Binder mutations against Salmolysin

A tryptophan, with its broad indole ring, is the most distinctive residue in a largely helical site on the bacterial protein Salmolysin. Our binder is a 68-residue miniprotein with three helices. All structures and binding effects described here are computed, and none has been measured.

Target sequence: MLNEKFDRYSFILDQTAKKVKQFAQSSFAEQGFDVTVDQWSVLKTLYETDELSQKELARRCGKDQPTLTRIVDLLLKKGLAERVVSESDRRTLYLHLTPVGKQKVESLSPIVTQIRMKAWEQLTEEDFAHFTRILSKIYNNLNV

Starting binder sequence: SEEERSVVRFLLSMARLLSYLLGLEDQSIPIDARDKVAELQRKGASFSEILKVIFRAFQDIFRKAASQ

The tryptophan is target W120. Binder helix 1 runs from target F6 past L13 to this ring, the following loop meets polar residues such as target S41 and R60, and helix 3 rests against target Y139 and L142. Each trial mutates the running best, initially the starting design, and is compared with it.

Trial 1 is M14Q, in helix 1, where the methionine packs against target F131. The variant is predicted to bind far worse and is dropped. It has no reliable modelled pose, but a polar amide is probably a poor substitute for a greasy side chain beside an aromatic ring.

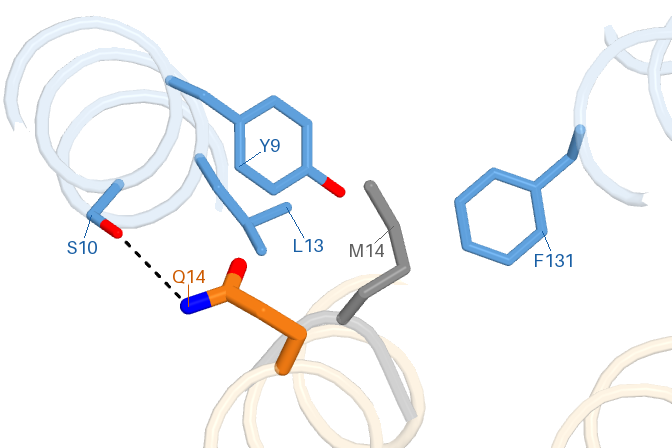
M14Q near target Y9, S10, L13 and F131, with the old side chain gray, the new one orange and target residues blue. The close-ups each come from a single predicted structure, whose polar contacts are dashed; the text goes by what most predictions agree on, which may be fewer bonds.

Trial 2 combines V7N/F47Y/F55G. V7 in helix 1 touches target F6, while F47 and F55 in helix 3 touch target L142 and Y139, respectively. The combination ranks worse and is set aside. Its placement is uncertain. Three nonpolar contacts are altered together, so no single mutation can take the blame.

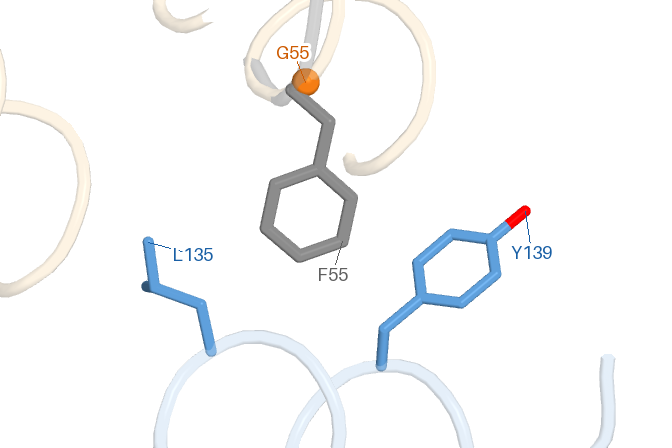
F55G near target L135 and Y139, with the variant laid onto the earlier pose.

Trial 3 is Y20F/E25D/Q68S. Y20 in helix 1 grazes target C61 and R116. E25, in the loop, hydrogen-bonds to target W40 and S41, packs against them and K44, and forms a salt bridge with R116. The terminal Q68 hydrogen-bonds to target E48. The result is a poorer predicted binder, which is not kept. No dependable pose emerges, though the shorter aspartate and serine may fall short of their partners.

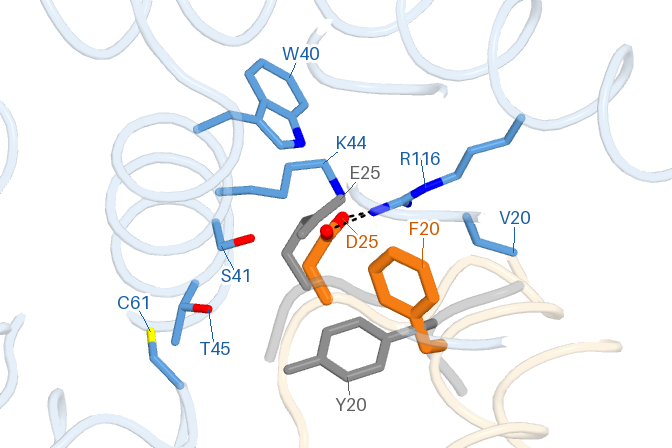
E25D and Y20F near target V20, W40, S41, K44, C61 and R116.

Trial 4 makes L18S/Q27R/S28A. L18 in helix 1 lies against target W120 and F131. In the loop, Q27 shares a backbone hydrogen bond with target R60, and S28 packs against that arginine. These mutations are predicted to weaken binding and are discarded. The pose is unresolved. Serine gives up hydrophobic bulk, and a new arginine near target R60 could be repelled.

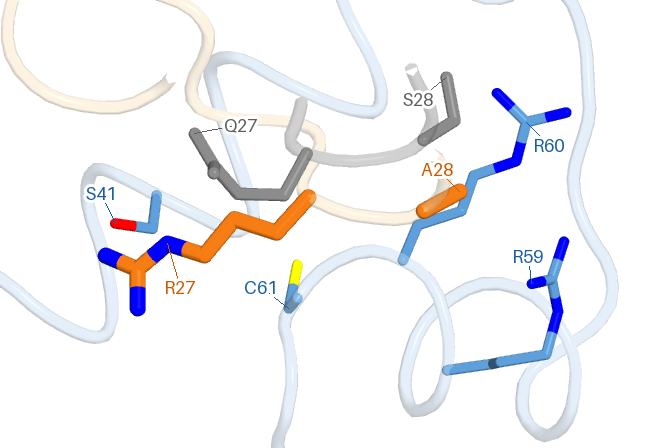
Q27R and S28A near target S41, R59, R60 and C61.

Trial 5 is P30V, in helix 2, where the proline has no lasting contact with the target. It is predicted to be tolerated, with essentially no change, and P30 stays. Valine also stays clear of the target, which probably explains the indifference.

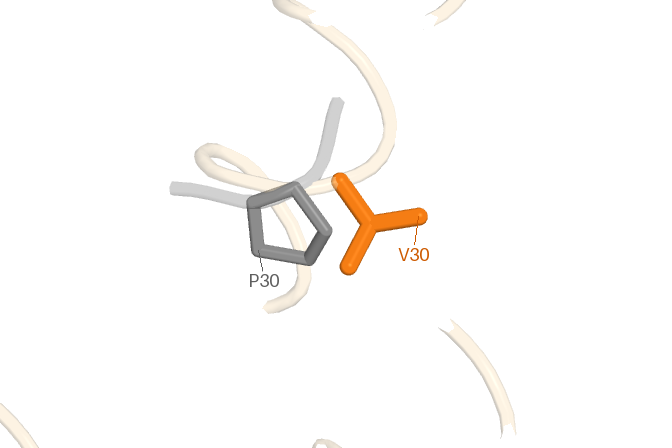
P30V, with no target residue close enough to draw.

Trial 6 introduces V7Y/L22F/L24F. In helix 1, V7 touches target F6 and L22 touches target W120, while L24 in the loop has no steady partner. This design is predicted to bind better and becomes the running best. Y7 and F22 keep the same partners, and F24 still has none. Binder S6 and F10 gain hydrogen bonds to target D7 and S10, while binder L18 loses touch with W120. Larger rings may cover the target's aromatics more fully, but the individual contributions are unknown.

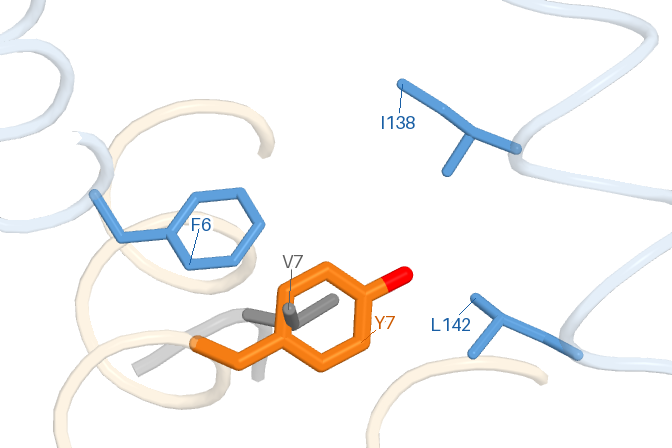
V7Y near target F6, I138 and L142.

Trial 7 is F10Y/L18K/E25D. F10 in helix 1 packs against target F6, Y9 and L13, L18 now touches target F131 and L135, and E25 has its original polar network. The variant ranks far worse and is rejected. It cannot be placed with confidence. Putting a charged lysine against nonpolar residues is one plausible cost, and the added hydroxyl or shortened acid could be another.

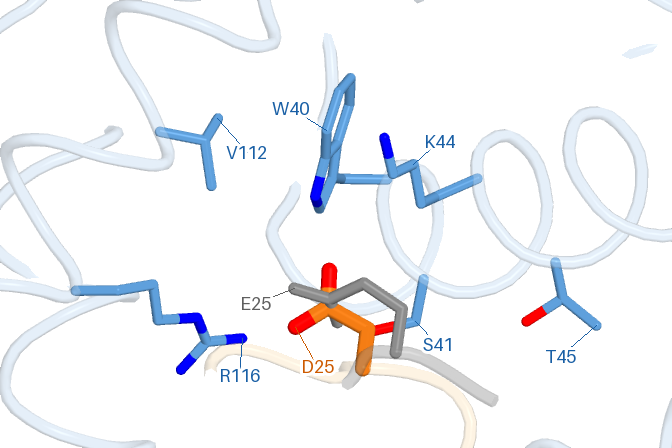
E25D near target W40, S41, K44 and R116, with the variant laid onto the earlier pose.

Trial 8 changes one loop residue, E25Y, replacing the glutamate that meets target W40, S41, K44 and R116. It is predicted to be severely damaging, so E25 remains. There is no trustworthy pose, but the effect belongs to this position alone. A bulky, neutral ring probably fits badly where a flexible acid sits among hydrogen-bond donors and positive charges.

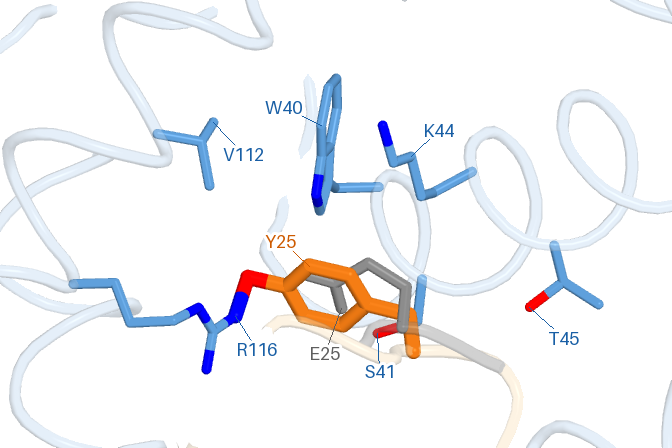
E25Y near target W40, S41, K44 and R116.

Trial 9 is Y20L, at a helix 1 tyrosine that now rests on target A17. The variant is a better predicted binder and takes over as the running best. Leucine touches the same alanine, so the contacts do not explain the gain. A smaller aliphatic side chain may simply sit more comfortably here.

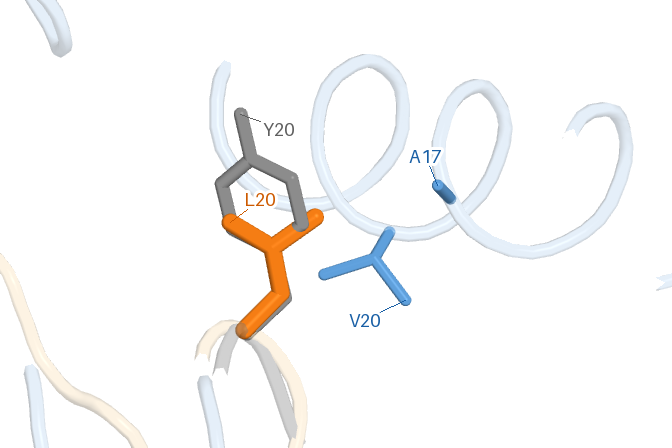
Y20L near target A17 and V20.

Trial 10 combines R9T/L21M/E25V. In helix 1, R9 only brushes target S10, while L21 packs against target W120 and hydrogen-bonds to it through the backbone. E25 retains its polar partners. Predicted binding is far worse, and the running best stands. The pose is again uncertain. Valine cannot reproduce glutamate's side-chain bonds, although the other mutations may also contribute.

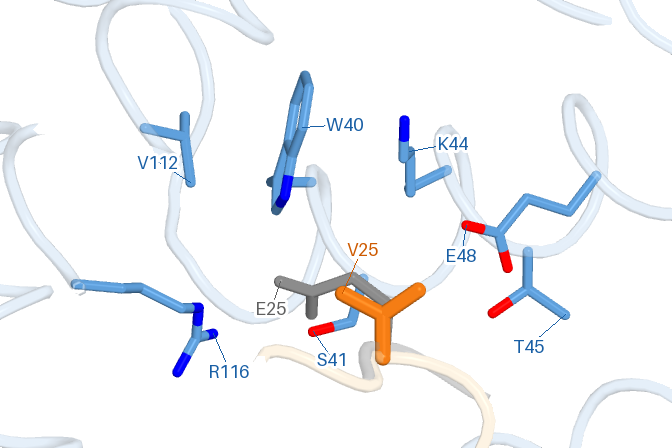
E25V near target W40, S41, K44 and R116.

Trial 11 is F10L/L21F/F55L. F10 covers target F6, Y9 and L13, L21 lies on target W120, and F55 touches target Y139, L142 and N143. The set is predicted to weaken binding greatly and is not adopted. L10 no longer reaches L13. F21 adds contact with target F128 but lacks the backbone bond to W120, and binder F22 loses its packing on that tryptophan. L55 trades N143 for target V144. Thinner packing at position 10 and crowding at 21 are both possible causes.

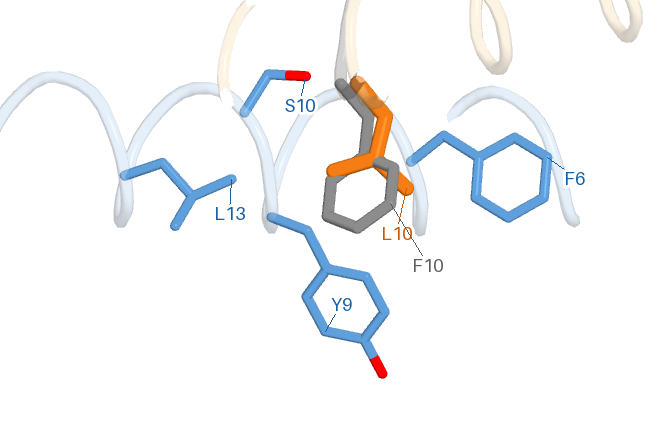
F10L near target F6, Y9, S10 and L13.

Trial 12 makes S28G/D35R/F55G. S28 in the loop skims target R59 and R60, D35 in helix 2 has no regular partner, and F55 packs against target Y139, L142 and N143. The combination is predicted to be advantageous, and all three mutations enter the running best. G28 forms a backbone hydrogen bond with R60, while R35 and G55 make only glancing contacts. Binder F22 gains target F131, and binder F24 gains target V112 and R116, although E25 loses its hold on W40 and its packing on S41.

Glycine's flexibility may let the loop settle differently. F55G also appears in trial 2, with the opposite outcome, so its value cannot be separated from the accompanying mutations and the background.

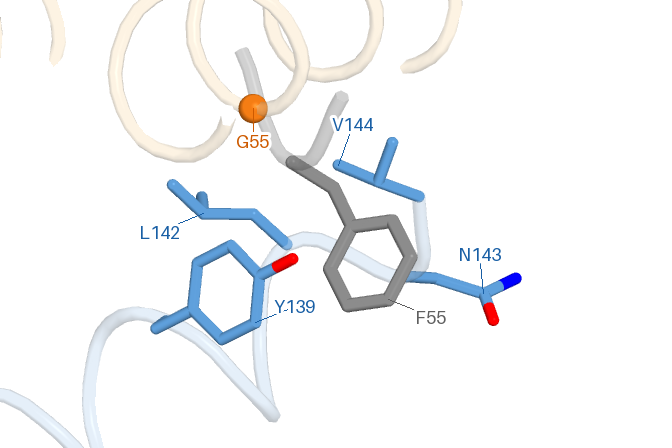
F55G near target Y139, L142, N143 and V144.

Trial 13 is I31V, in helix 2, where isoleucine touches target G62. It ranks about the same, and I31 is retained. Valine keeps the contact, suggesting that the extra methyl group matters little.

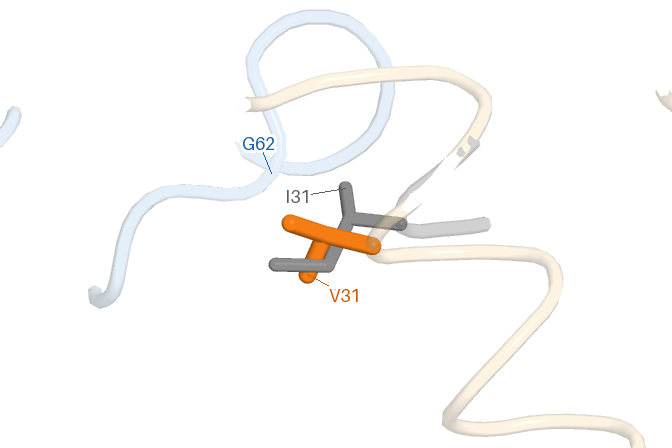
I31V near target G62.

Trial 14 is M14W/L21Y/G55F. M14 now packs against target I138, L21 sits on target W120, and G55 lies lightly against target Y139, L142 and V144. This is a much poorer predicted binder and is abandoned. No convincing pose is found. Three larger side chains may overfill the interface together.

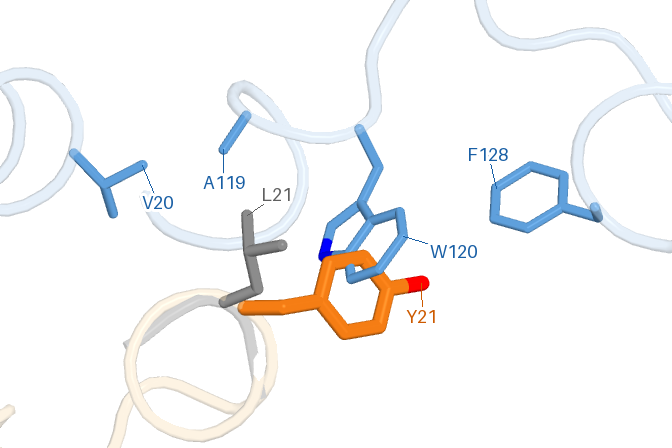
L21Y near target V20, A119, W120 and F128, with the variant laid onto the earlier pose.

Trial 15 is F22M. This helix 1 phenylalanine packs against target W120 and F131 and makes a backbone hydrogen bond to target R116. The mutation ranks far worse, so F22 stays. Methionine holds no steady contact with the target. Being hydrophobic is apparently insufficient here, and a rigid, flat ring probably matches the two aromatic partners better.

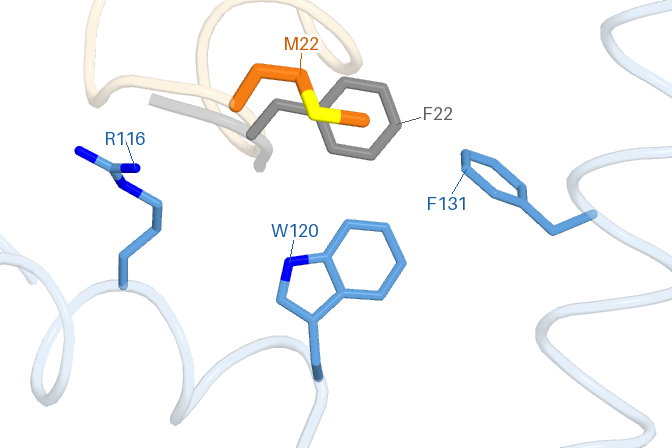
F22M near target R116, W120 and F131.

Trial 16 combines E3L/S13Q/L20I, all in helix 1. E3 touches target N3. S13 packs against target S10 and L13 and hydrogen-bonds to target D14, and L20 now touches target A17, V20 and K21. The variant is predicted to bind much worse and is dropped. L3 adds contacts with target L2 and F6, but Q13 keeps only L13, and I20 loses K21. Binder M14 and F22 also lose target I138 and F131, respectively. A longer glutamine or a beta-branched isoleucine may disturb how the helix sits.

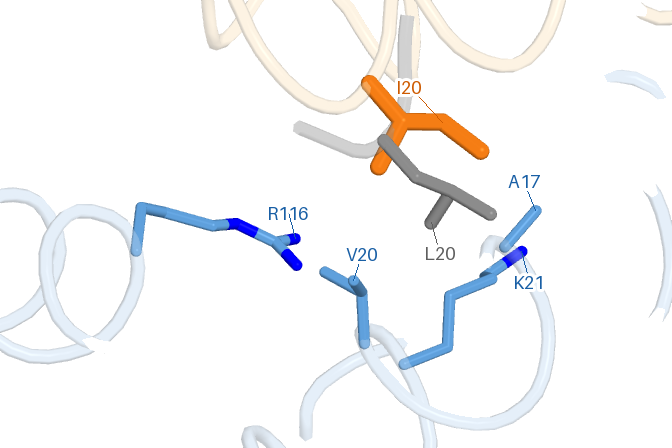
L20I near target A17, V20, K21 and R116.

Trial 17 is E2N, at the start of helix 1, where glutamate just reaches target N3. Predicted binding is essentially unchanged, and E2 is kept. Asparagine is equally peripheral. Elsewhere, binder E25 regains contacts while F22 and F24 lose some, with no net effect.

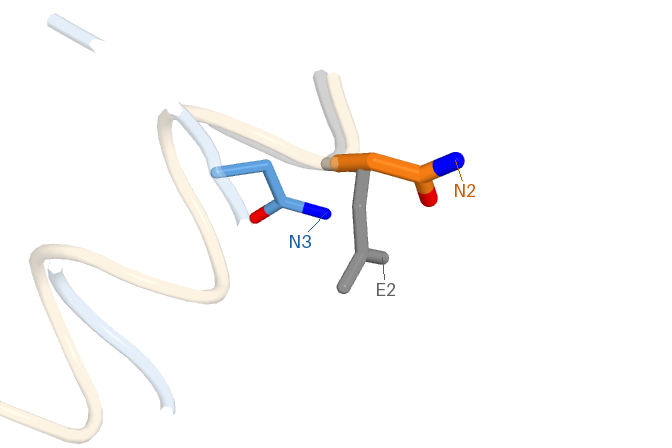
E2N near target N3.

The best design overall comes from trial 12 and carries V7Y/Y20L/L22F/L24F/S28G/D35R/F55G. It ranks far better than the start, and its interface is predicted with confidence.

Final binder sequence: SEEERSYVRFLLSMARLLSLLFGFEDQGIPIDARRKVAELQRKGASFSEILKVIGRAFQDIFRKAASQ

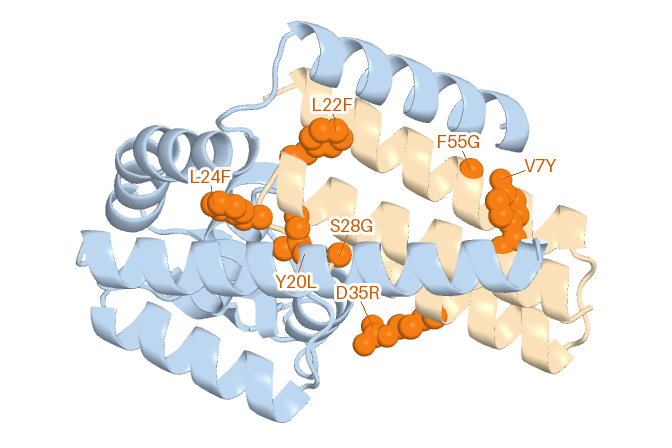
The final complex, with the target pale blue, the binder pale orange and the side chains that differ from the start as orange spheres.

The predictions favor a binder whose first helix presents a hydrophobic face along the target. Single mutations give the firmest guidance: phenylalanine over methionine at binder position 22, against target W120 and F131; methionine over glutamine at 14; and leucine over tyrosine at 20, beside target A17. Binder Y7, F10, L17, L18, L21 and F24 complete this face, and binder F58 and F62 cover target L135, Y139 and L142, though none is tested alone.

Around that core, the models favor glutamate at binder position 25 near target S41, a small serine at 13 near target D14, and a backbone hydrogen bond from binder G28 to target R60. Binder D32 and K64 form salt bridges with target R59 and E48. Positions 2, 30 and 31 accept the substitutions tried. The predictions argue against a polar residue at 14 and tyrosine at 25 and, less firmly because these come only in combinations, against polar residues at 18 and aromatic rings at 21.